Target, an ester cyclase from Nocardia terpenica (possibly one domain of the full protein): MTEATQRPYFDLLPSFDALRRRDLGDAPWWDDDSVYDLGSRGVRRGRTEIRGYFDEMLCAFPDFDIEIRRVVTEGSSRAVQWEAVGTFTGGPFQGVSPTGTRVTFHGLDLIEFDGPVIRSCWEYSDPLSFARQVGLVPADNSAADAMLRGAFNVRTRLGGVLRRPGR
Starting binder, an 83-residue minibinder: MKKSKGISYEEFSEFLDSLDEEFIERFRKFFESDEYDEEELRELMEELKEKMRSSGNKDLSEFAEGDEDLIMAVVYSYVYRRR

The two are predicted to dock like this:
Amino acid sequence: MTEATQRPYFDLLPSFDALRRRDLGDAPWWDDDSVYDLGSRGVRRGRTEIRGYFDEMLCAFPDFDIEIRRVVTEGSSRAVQWEAVGTFTGGPFQGVSPTGTRVTFHGLDLIEFDGPVIRSCWEYSDPLSFARQVGLVPADNSAADAMLRGAFNVRTRLGGVLRRPGR
Amino acid sequence: MKKSKGISYEEFSEFLDSLDEEFIERFRKFFESDEYDEEELRELMEELKEKMRSSGNKDLSEFAEGDEDLIMAVVYSYVYRRR
């Protein structure tokens, strides 16, 4: 067993276990210099803003649960593949009213550690997937979505068939 | 301290129903275009966000300042569901 394998997984447990408990406690893994880049959801700087985002999420999904699927380690950097689930029954999330639907999240966090502290996190997740699951857009493989995919394929092919609606 | 209740698709759809058909058509043309013009999309988005802010609806105003990808996703769904 190598030190690298043990170190990366161990230093992730405090924050992910807190999320699984839905109780952030003192959140010692964040400080005032921590930065979370959440992509289209914006950037959160410092402990207070970062906590605010996760408090919003935990409020929106009272049964929130998360699982680490895989960790890739290089020095103090971690790439963390995770999967989360919750039922959208609590407060609003990203300005959207609760829909009562079960939502599955898939994401990847690129985390830079400074000792026990998360110095930075860049999180990729899919806002379109969220929108589809809560009914803001057509679900994957819906007629409208399939027609858009077909239109894209037609533009990359010579004279292919374009399905409705009216391109 | 007062929190917005958030917006639903139905509420946003009713708001979009209230806008000029010609404004909505600009989005439809953009979605159907083979080319992407970033400046034109930015202009459309800013015009939409200003209409949301001036609606008198607190939930729309807060949504306007949120995730632009979600806003665009809802407009896209609105355009394609209305045929």

The site combined two kinds of surface on the target. One was a set of loops, with S40 at one edge, the stretch from P92 to P98 in the middle, and G135 to P138 beyond. The other was a largely nonpolar helical surface that included P127, F130, A131, A144, M147, L148, A151, F152 and V154.

The starting binder met the loops with its own N-terminal loop, where the backbone of K5, G6 and I7 hydrogen-bonded to the target's S97, and I7 also paired with G95. F63 on the binder's helix 4 packed on G95. Helix 5 covered much of the rest: L70 lay on P127, F130 and A131, V74 on L136, and Y76 on L148, while the S77 side chain hydrogen-bonded to the backbone of L136. D67, just before that helix, hydrogen-bonded to S40.

Every structure and every outcome described here is a model's prediction, not a laboratory result.

## Candidate 1: G6R and L70Q

This candidate carried the mutations G6R, in the N-terminal loop, and L70Q, on helix 5. It was expected to be a weaker binder than the starting design, which stayed the reference. G6 had made a backbone hydrogen bond to the target's S97, and L70 had packed on P127, F130 and A131. The model could not place the new side chains reliably. Glutamine's polarity probably suited that nonpolar patch poorly, but the pair was tested together, so the share of each mutation is unknown.

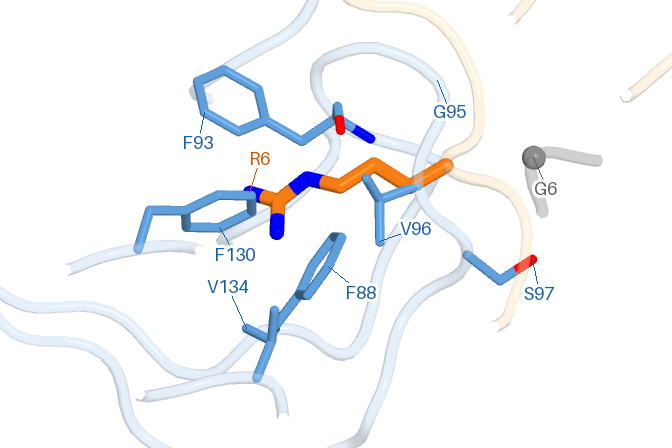
G6R, with the old side chain in gray, the new one in orange and target residues including G95, V96 and S97 in blue, laid onto the earlier design's pose. Only one of the repeated predictions is pictured each time, with dashes for its possible hydrogen bonds; the description keeps to bonds found in a majority of the models.

## Candidate 2: V74T

V74T was tested alone, on the face of helix 5 that met the target's L136. The predicted effect was negative, and the reference did not change. V74 had packed on L136; the position of T74 was too uncertain to describe its contacts. Threonine is close to valine in size but carries a hydroxyl group, so the likely cost was added polarity against a nonpolar neighbor.

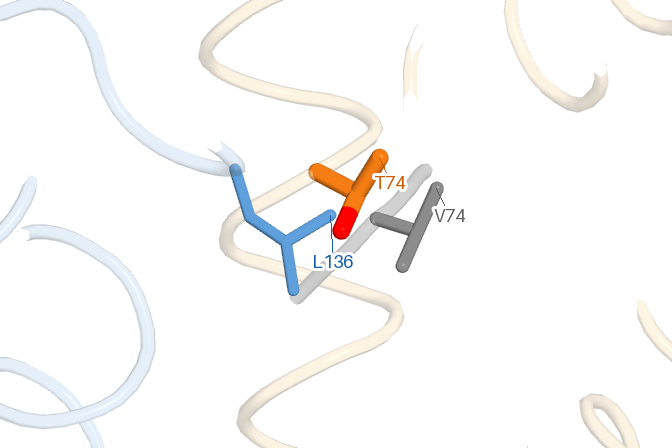
V74T beside the target's L136.

## Candidate 3: D34Q and V74Q

Here D34Q, in a binder loop, was combined with V74Q on helix 5. The candidate scored far below the reference, which was kept. D34 had no steady contact with the target, whereas V74 had packed on L136. Neither glutamine was modelled with confidence. A longer, polar side chain facing L136 is a plausible part of the problem, in keeping with V74T, though D34Q could also have contributed.

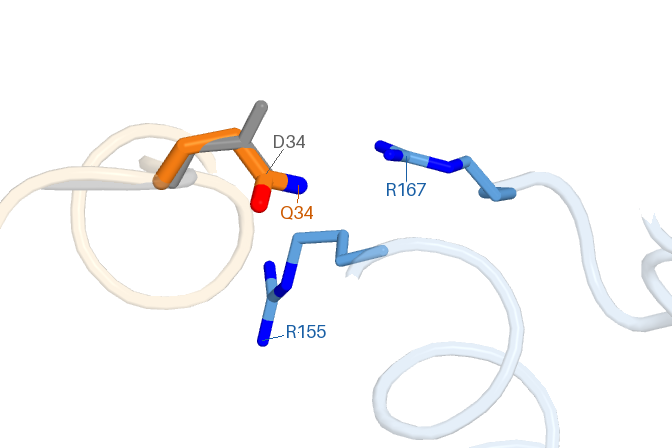
D34Q near the target's R155 and R167, laid onto the earlier design's pose.

## Candidate 4: K5N and Y76W

K5N changed the N-terminal loop and Y76W changed helix 5. Together they were predicted to weaken binding, so the reference stood. K5 had reached S97 through its backbone, and Y76 had packed on the target's L148. No dependable placement was available for N5 or W76. Tryptophan is bulkier than tyrosine and may have fitted less well, but the contacts cannot settle which mutation mattered.

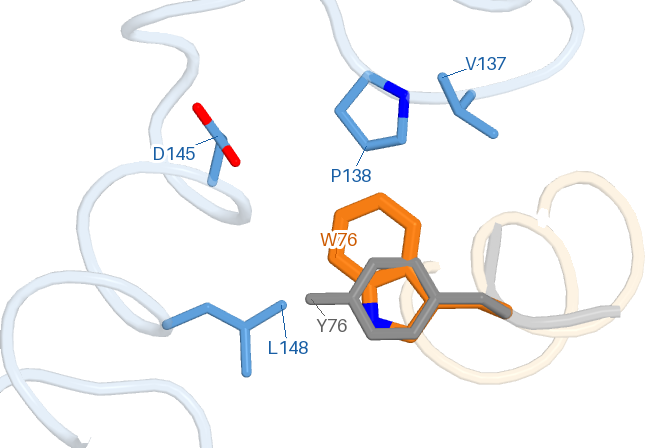
Y76W near the target's V137, P138, D145 and L148, laid onto the earlier design's pose.

## Candidate 5: S8L and S77W

This candidate joined S8L, at the end of the N-terminal loop, to S77W on helix 5. The predicted effect was strongly negative, and the reference was retained. S8 had only grazed S97. S77 had done more, with its side chain hydrogen-bonded to the backbone of L136 and packed on V137. The new residues had no trustworthy pose. Tryptophan is far larger than serine, so crowding is a reasonable guess, but S8L was not tested separately.

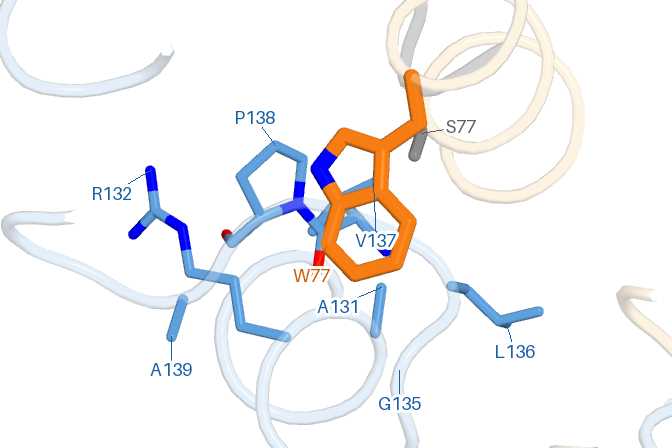
S77W near target residues including G135, L136, V137 and P138, laid onto the earlier design's pose.

## Candidate 6: L70I and S77R

L70I and S77R both fell on helix 5. This candidate scored above the reference and replaced it. I70 kept the packing of L70 on the target's P127, F130 and A131. At position 77, the serine's bond to the backbone of L136 gave way to arginine bonds with the backbone of both G135 and L136, plus packing on L136 and P138. The binder also shifted, and D67 gained packing on P127. Arginine's longer, hydrogen-bonding side chain may have helped, though the result belongs to the pair.

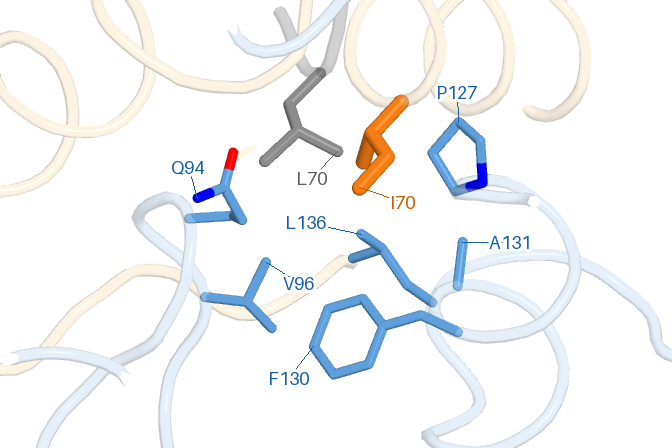
L70I among target residues including P127, F130 and A131.

## Candidate 7: S8T

S8T was a single mutation in the N-terminal loop. It was predicted to bind more strongly than the reference and was carried forward. The contacts do not explain why. S8 had lightly touched the target's S97 and L136, and T8 touched only S97. The backbone hydrogen bonds from G6 and I7 to S97 were also no longer present, although I7 still paired with the backbone there.

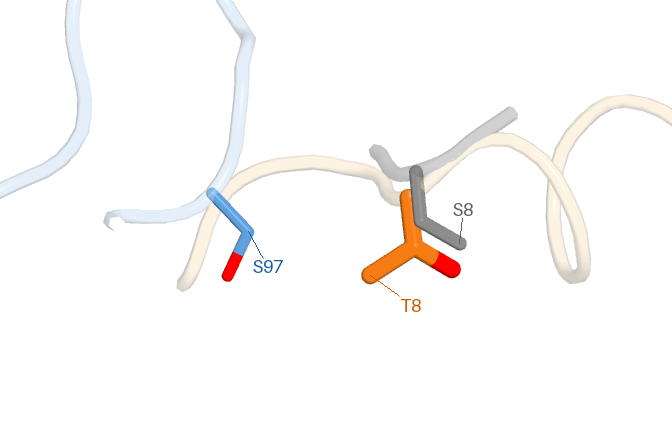
S8T beside the target's S97.

## Candidate 8: G66H and E68Q

G66H and E68Q sat on either side of D67, where a loop led into helix 5. The candidate fell far short of the reference in the predictions, and the reference was unchanged. G66 had lightly touched the target's S40 and Q94, while E68 had paired with S40 backbone to backbone. The model gave no reliable position for H66 or Q68. Replacing glycine with a much larger residue may have crowded this tight spot, but the two mutations were not separated.

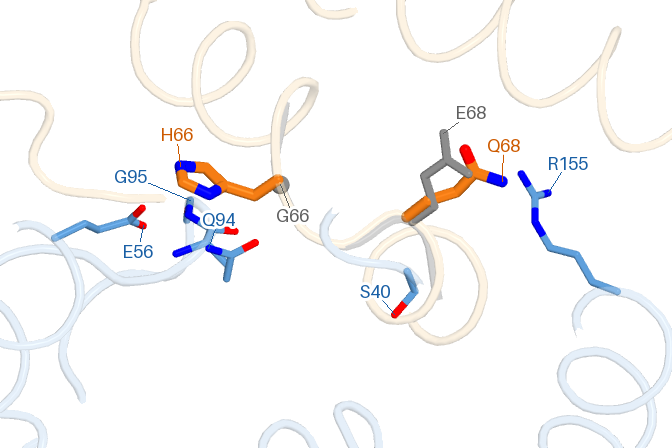
G66H and E68Q near target residues including S40, Q94 and R155, laid onto the earlier design's pose.

## Candidate 9: V74I and Y76S

With V74I and Y76S on helix 5, the candidate was expected to be a weaker binder, and the reference held. I74 still packed on the target's L136. Y76 had packed on A144, M147 and L148, but S76 kept only M147. There were gains elsewhere, including a salt bridge from D67 to R41 and packing by F31 on M147, while D67 lost a backbone hydrogen bond to Q94. The small serine's reduced coverage is the likeliest reason for the drop.

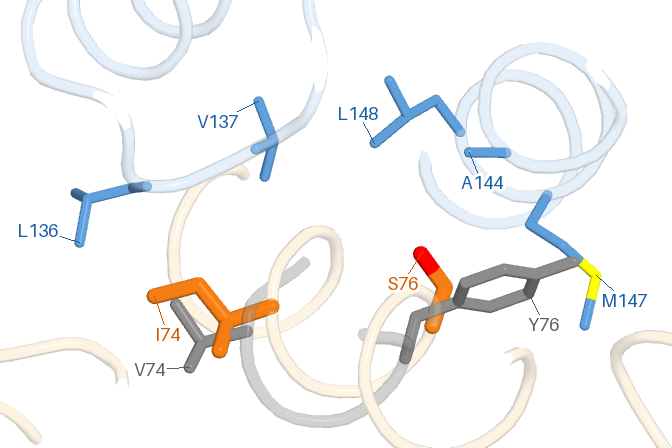
V74I and Y76S near the target's L136, V137, A144, M147 and L148.

## Candidate 10: K5H and Y36F

K5H lay in the N-terminal loop and Y36F in a loop facing the target's helices. The predicted effect was negative, so the reference remained. Both positions kept their listed contacts: H5 held the backbone hydrogen bond to S97, and F36 still packed on V154. The losses lay elsewhere, in F63's packing on V96 and D67's backbone hydrogen bond to Q94. Those losses may have contributed, but nothing ties them to one mutation.

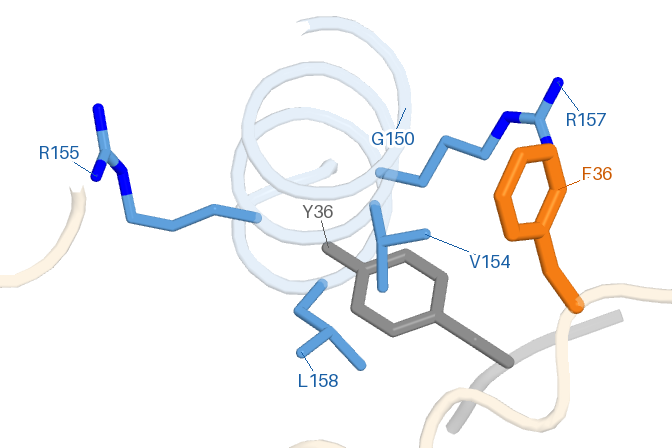
Y36F near target residues including V154, R155 and L158.

## Candidate 11: S4H and F63M

S4H, near the binder's N-terminus, was tested with F63M on helix 4. This candidate scored far below the reference, which stayed in place. S4 had made only slight contact with the target's P92, while F63 had packed on G95 and V96. Neither replacement had a confident placement. Losing the aromatic ring over G95 and V96 is a possible cause, but S4H may have mattered too.

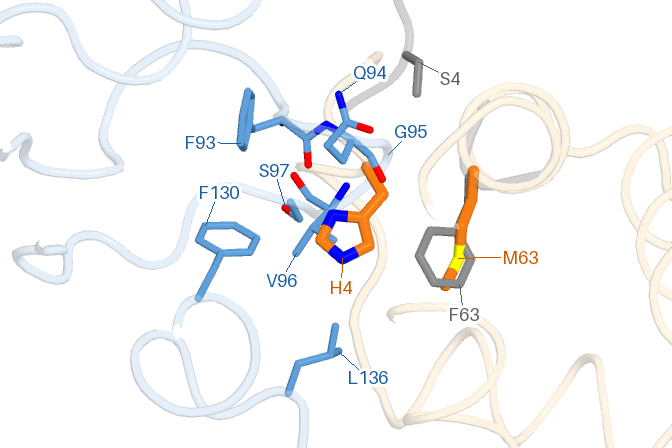
S4H and F63M near target residues including G95, V96 and S97, laid onto the earlier design's pose.

## Candidate 12: Y36L and D69M

Y36L changed a loop and D69M the start of helix 5. The pair was expected to make a stronger binder and became the reference. Y36 had packed on V154, whereas L36 packed on A151. M69 kept the contacts of D69 with S40, P127 and F152 and added L128. F31 now packed on M147, and both L41 and E68 on F152, while Y76 lost L148. Exchanging a charged residue for a nonpolar one probably suited this surface, though Y36L shared in the result.

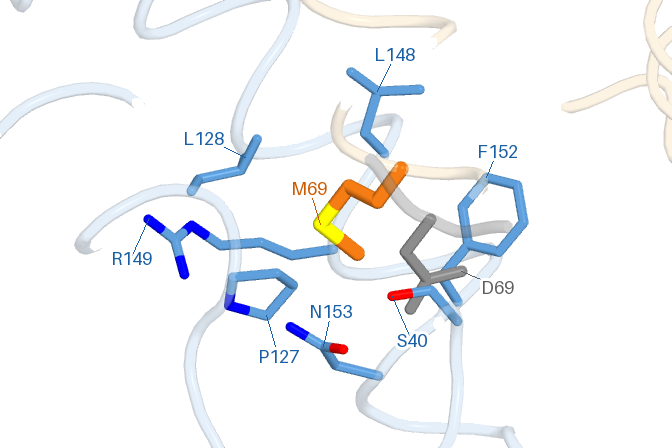
D69M near target residues including S40, P127, L128 and F152.

## Candidate 13: E62A and E68P

E62A on helix 4 was combined with E68P at the start of helix 5. The candidate scored above the reference and took its place. A62 touched the target's G95 as lightly as E62 had. P68 kept the packing on F152 but lost the backbone pairing with S40, and D67 lost its backbone hydrogen bond to Q94. The contacts therefore show losses and no gains, and they leave the improvement unexplained.

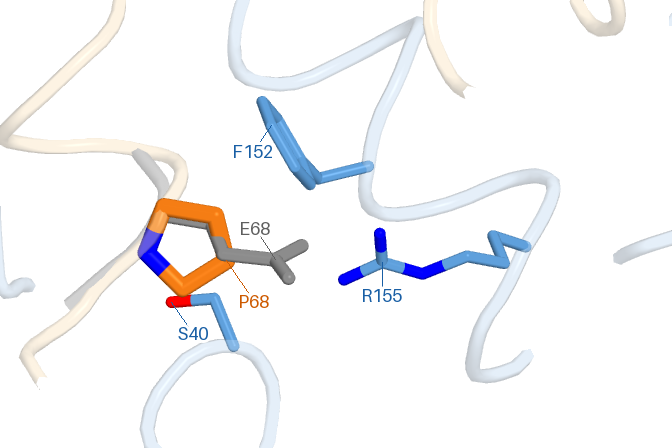
E68P near the target's S40, F152 and R155.

## Candidate 14: R77I

R77I was tested alone on helix 5. It was predicted to be a much weaker binder, and the reference was kept. R77 had hydrogen-bonded to the backbone of the target's G135 and L136 and packed on L136 and P138. I77 packed on V137 and M147 instead, and the whole pose shifted. L36 lost A151, and L41 exchanged F152 for L158. Isoleucine's side chain cannot form hydrogen bonds, which probably explains much of the fall.

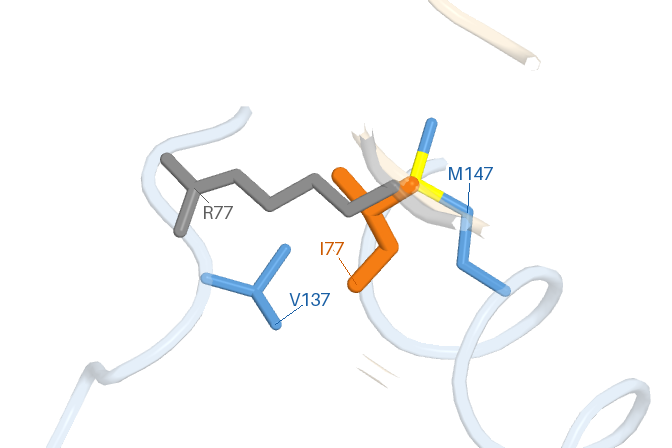
R77I near the target's V137 and M147, with the old binder laid onto the new pose.

## Candidate 15: I7F and R77K

I7F, in the N-terminal loop, came with R77K on helix 5. The predicted effect was strongly negative, leaving the reference as it was. F7 kept the backbone pairing with G95 and S97 and added packing on G95 and V96. K77 kept a hydrogen bond to the backbone of G135 but lost the one to L136, along with packing on P138. F63 also lost G95. Lysine preserves the positive charge but offers fewer hydrogen-bonding groups than arginine, a likely handicap here.

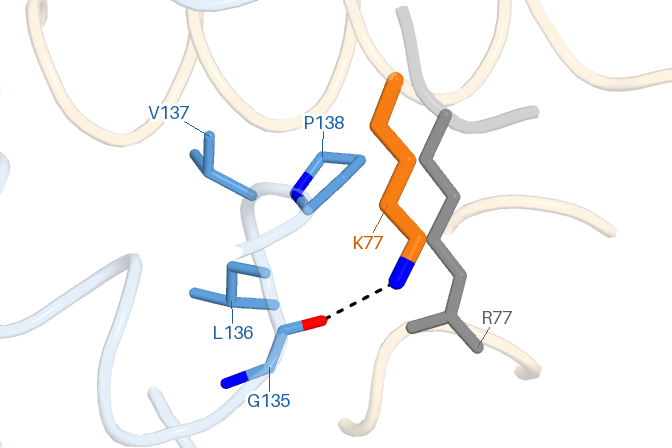
R77K near the target's G135, L136, V137 and P138.

## Candidate 16: Y9L and R77K

Y9L, on helix 1, was paired with R77K. The candidate was expected to bind less well than the reference, which was not replaced. Y9 had only brushed the target's L136, and L9 made similarly light contact with G135 and L136. K77 packed on P138 but made neither of the arginine's hydrogen bonds to the G135 and L136 backbone. That loss is the clearest candidate for a cause, though Y9L was also present.

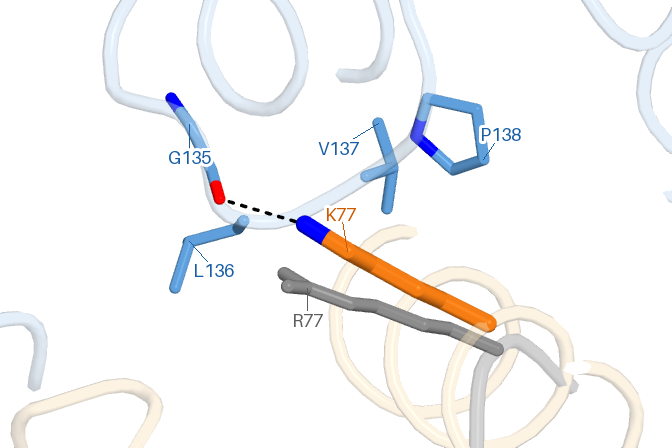
R77K near the target's G135, L136, V137 and P138, in the candidate that also carried Y9L.

## The final design

The best design was the reference set by candidate 13, carrying S8T, Y36L, E62A, E68P, D69M, L70I and S77R. It was predicted to be a far stronger binder than the starting design.

Final binder: MKKSKGITYEEFSEFLDSLDEEFIERFRKFFESDELDEEELRELMEELKEKMRSSGNKDLSAFAEGDPMIIMAVVYRYVYRRR

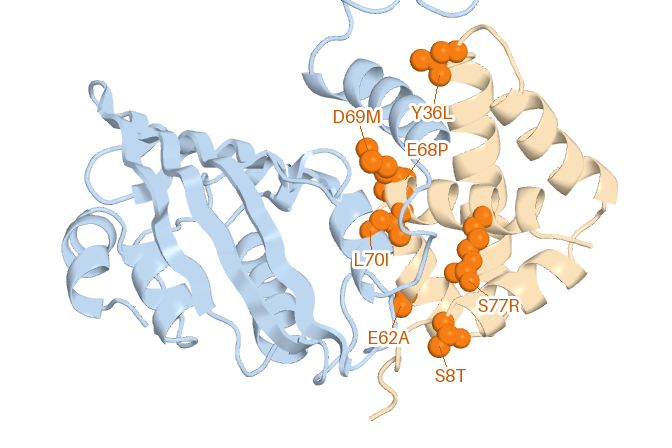
The whole final complex, with the target in pale blue, the binder in pale orange and the side chains that differ from the start as orange spheres.

## What this target wants from a binder

The predictions favored a helix 5 that is nonpolar where it meets the target's helical surface. Position 70 called for leucine or isoleucine over P127, F130 and A131. Methionine at 69 belonged to a successful pair. Valine suited position 74, against L136: threonine alone was unfavorable, and glutamine and isoleucine each appeared in losing pairs. Tyrosine was the best choice seen at 76, since tryptophan and serine both came in losing pairs.

Position 77 favored arginine, which could both hydrogen-bond to the backbone of G135 and L136 and pack beside them. Isoleucine alone was strongly unfavorable, and lysine fell short in both of its pairs, so positive charge by itself did not appear to be enough.

In the N-terminal loop, the backbone contacts of residues 5 to 7 with G95 and S97 looked worth protecting. No mutation tried at those three positions was part of a gain, although none was tested alone. Threonine at 8 was favorable by itself, for reasons the contacts do not show. F63 is best left aromatic over G95 and V96, with the caution that F63M was tested only alongside S4H.

Around D67, which hydrogen-bonded to S40, the advice is less certain. G66H with E68Q was strongly unfavorable, yet E68P with E62A was favorable despite losing the backbone pairing with S40, so that pairing seemed dispensable. At 36, leucine featured in a gain and phenylalanine in a loss, both in pairs. Above all, the predictions advise against polar side chains facing L136 and against giving up the arginine at 77.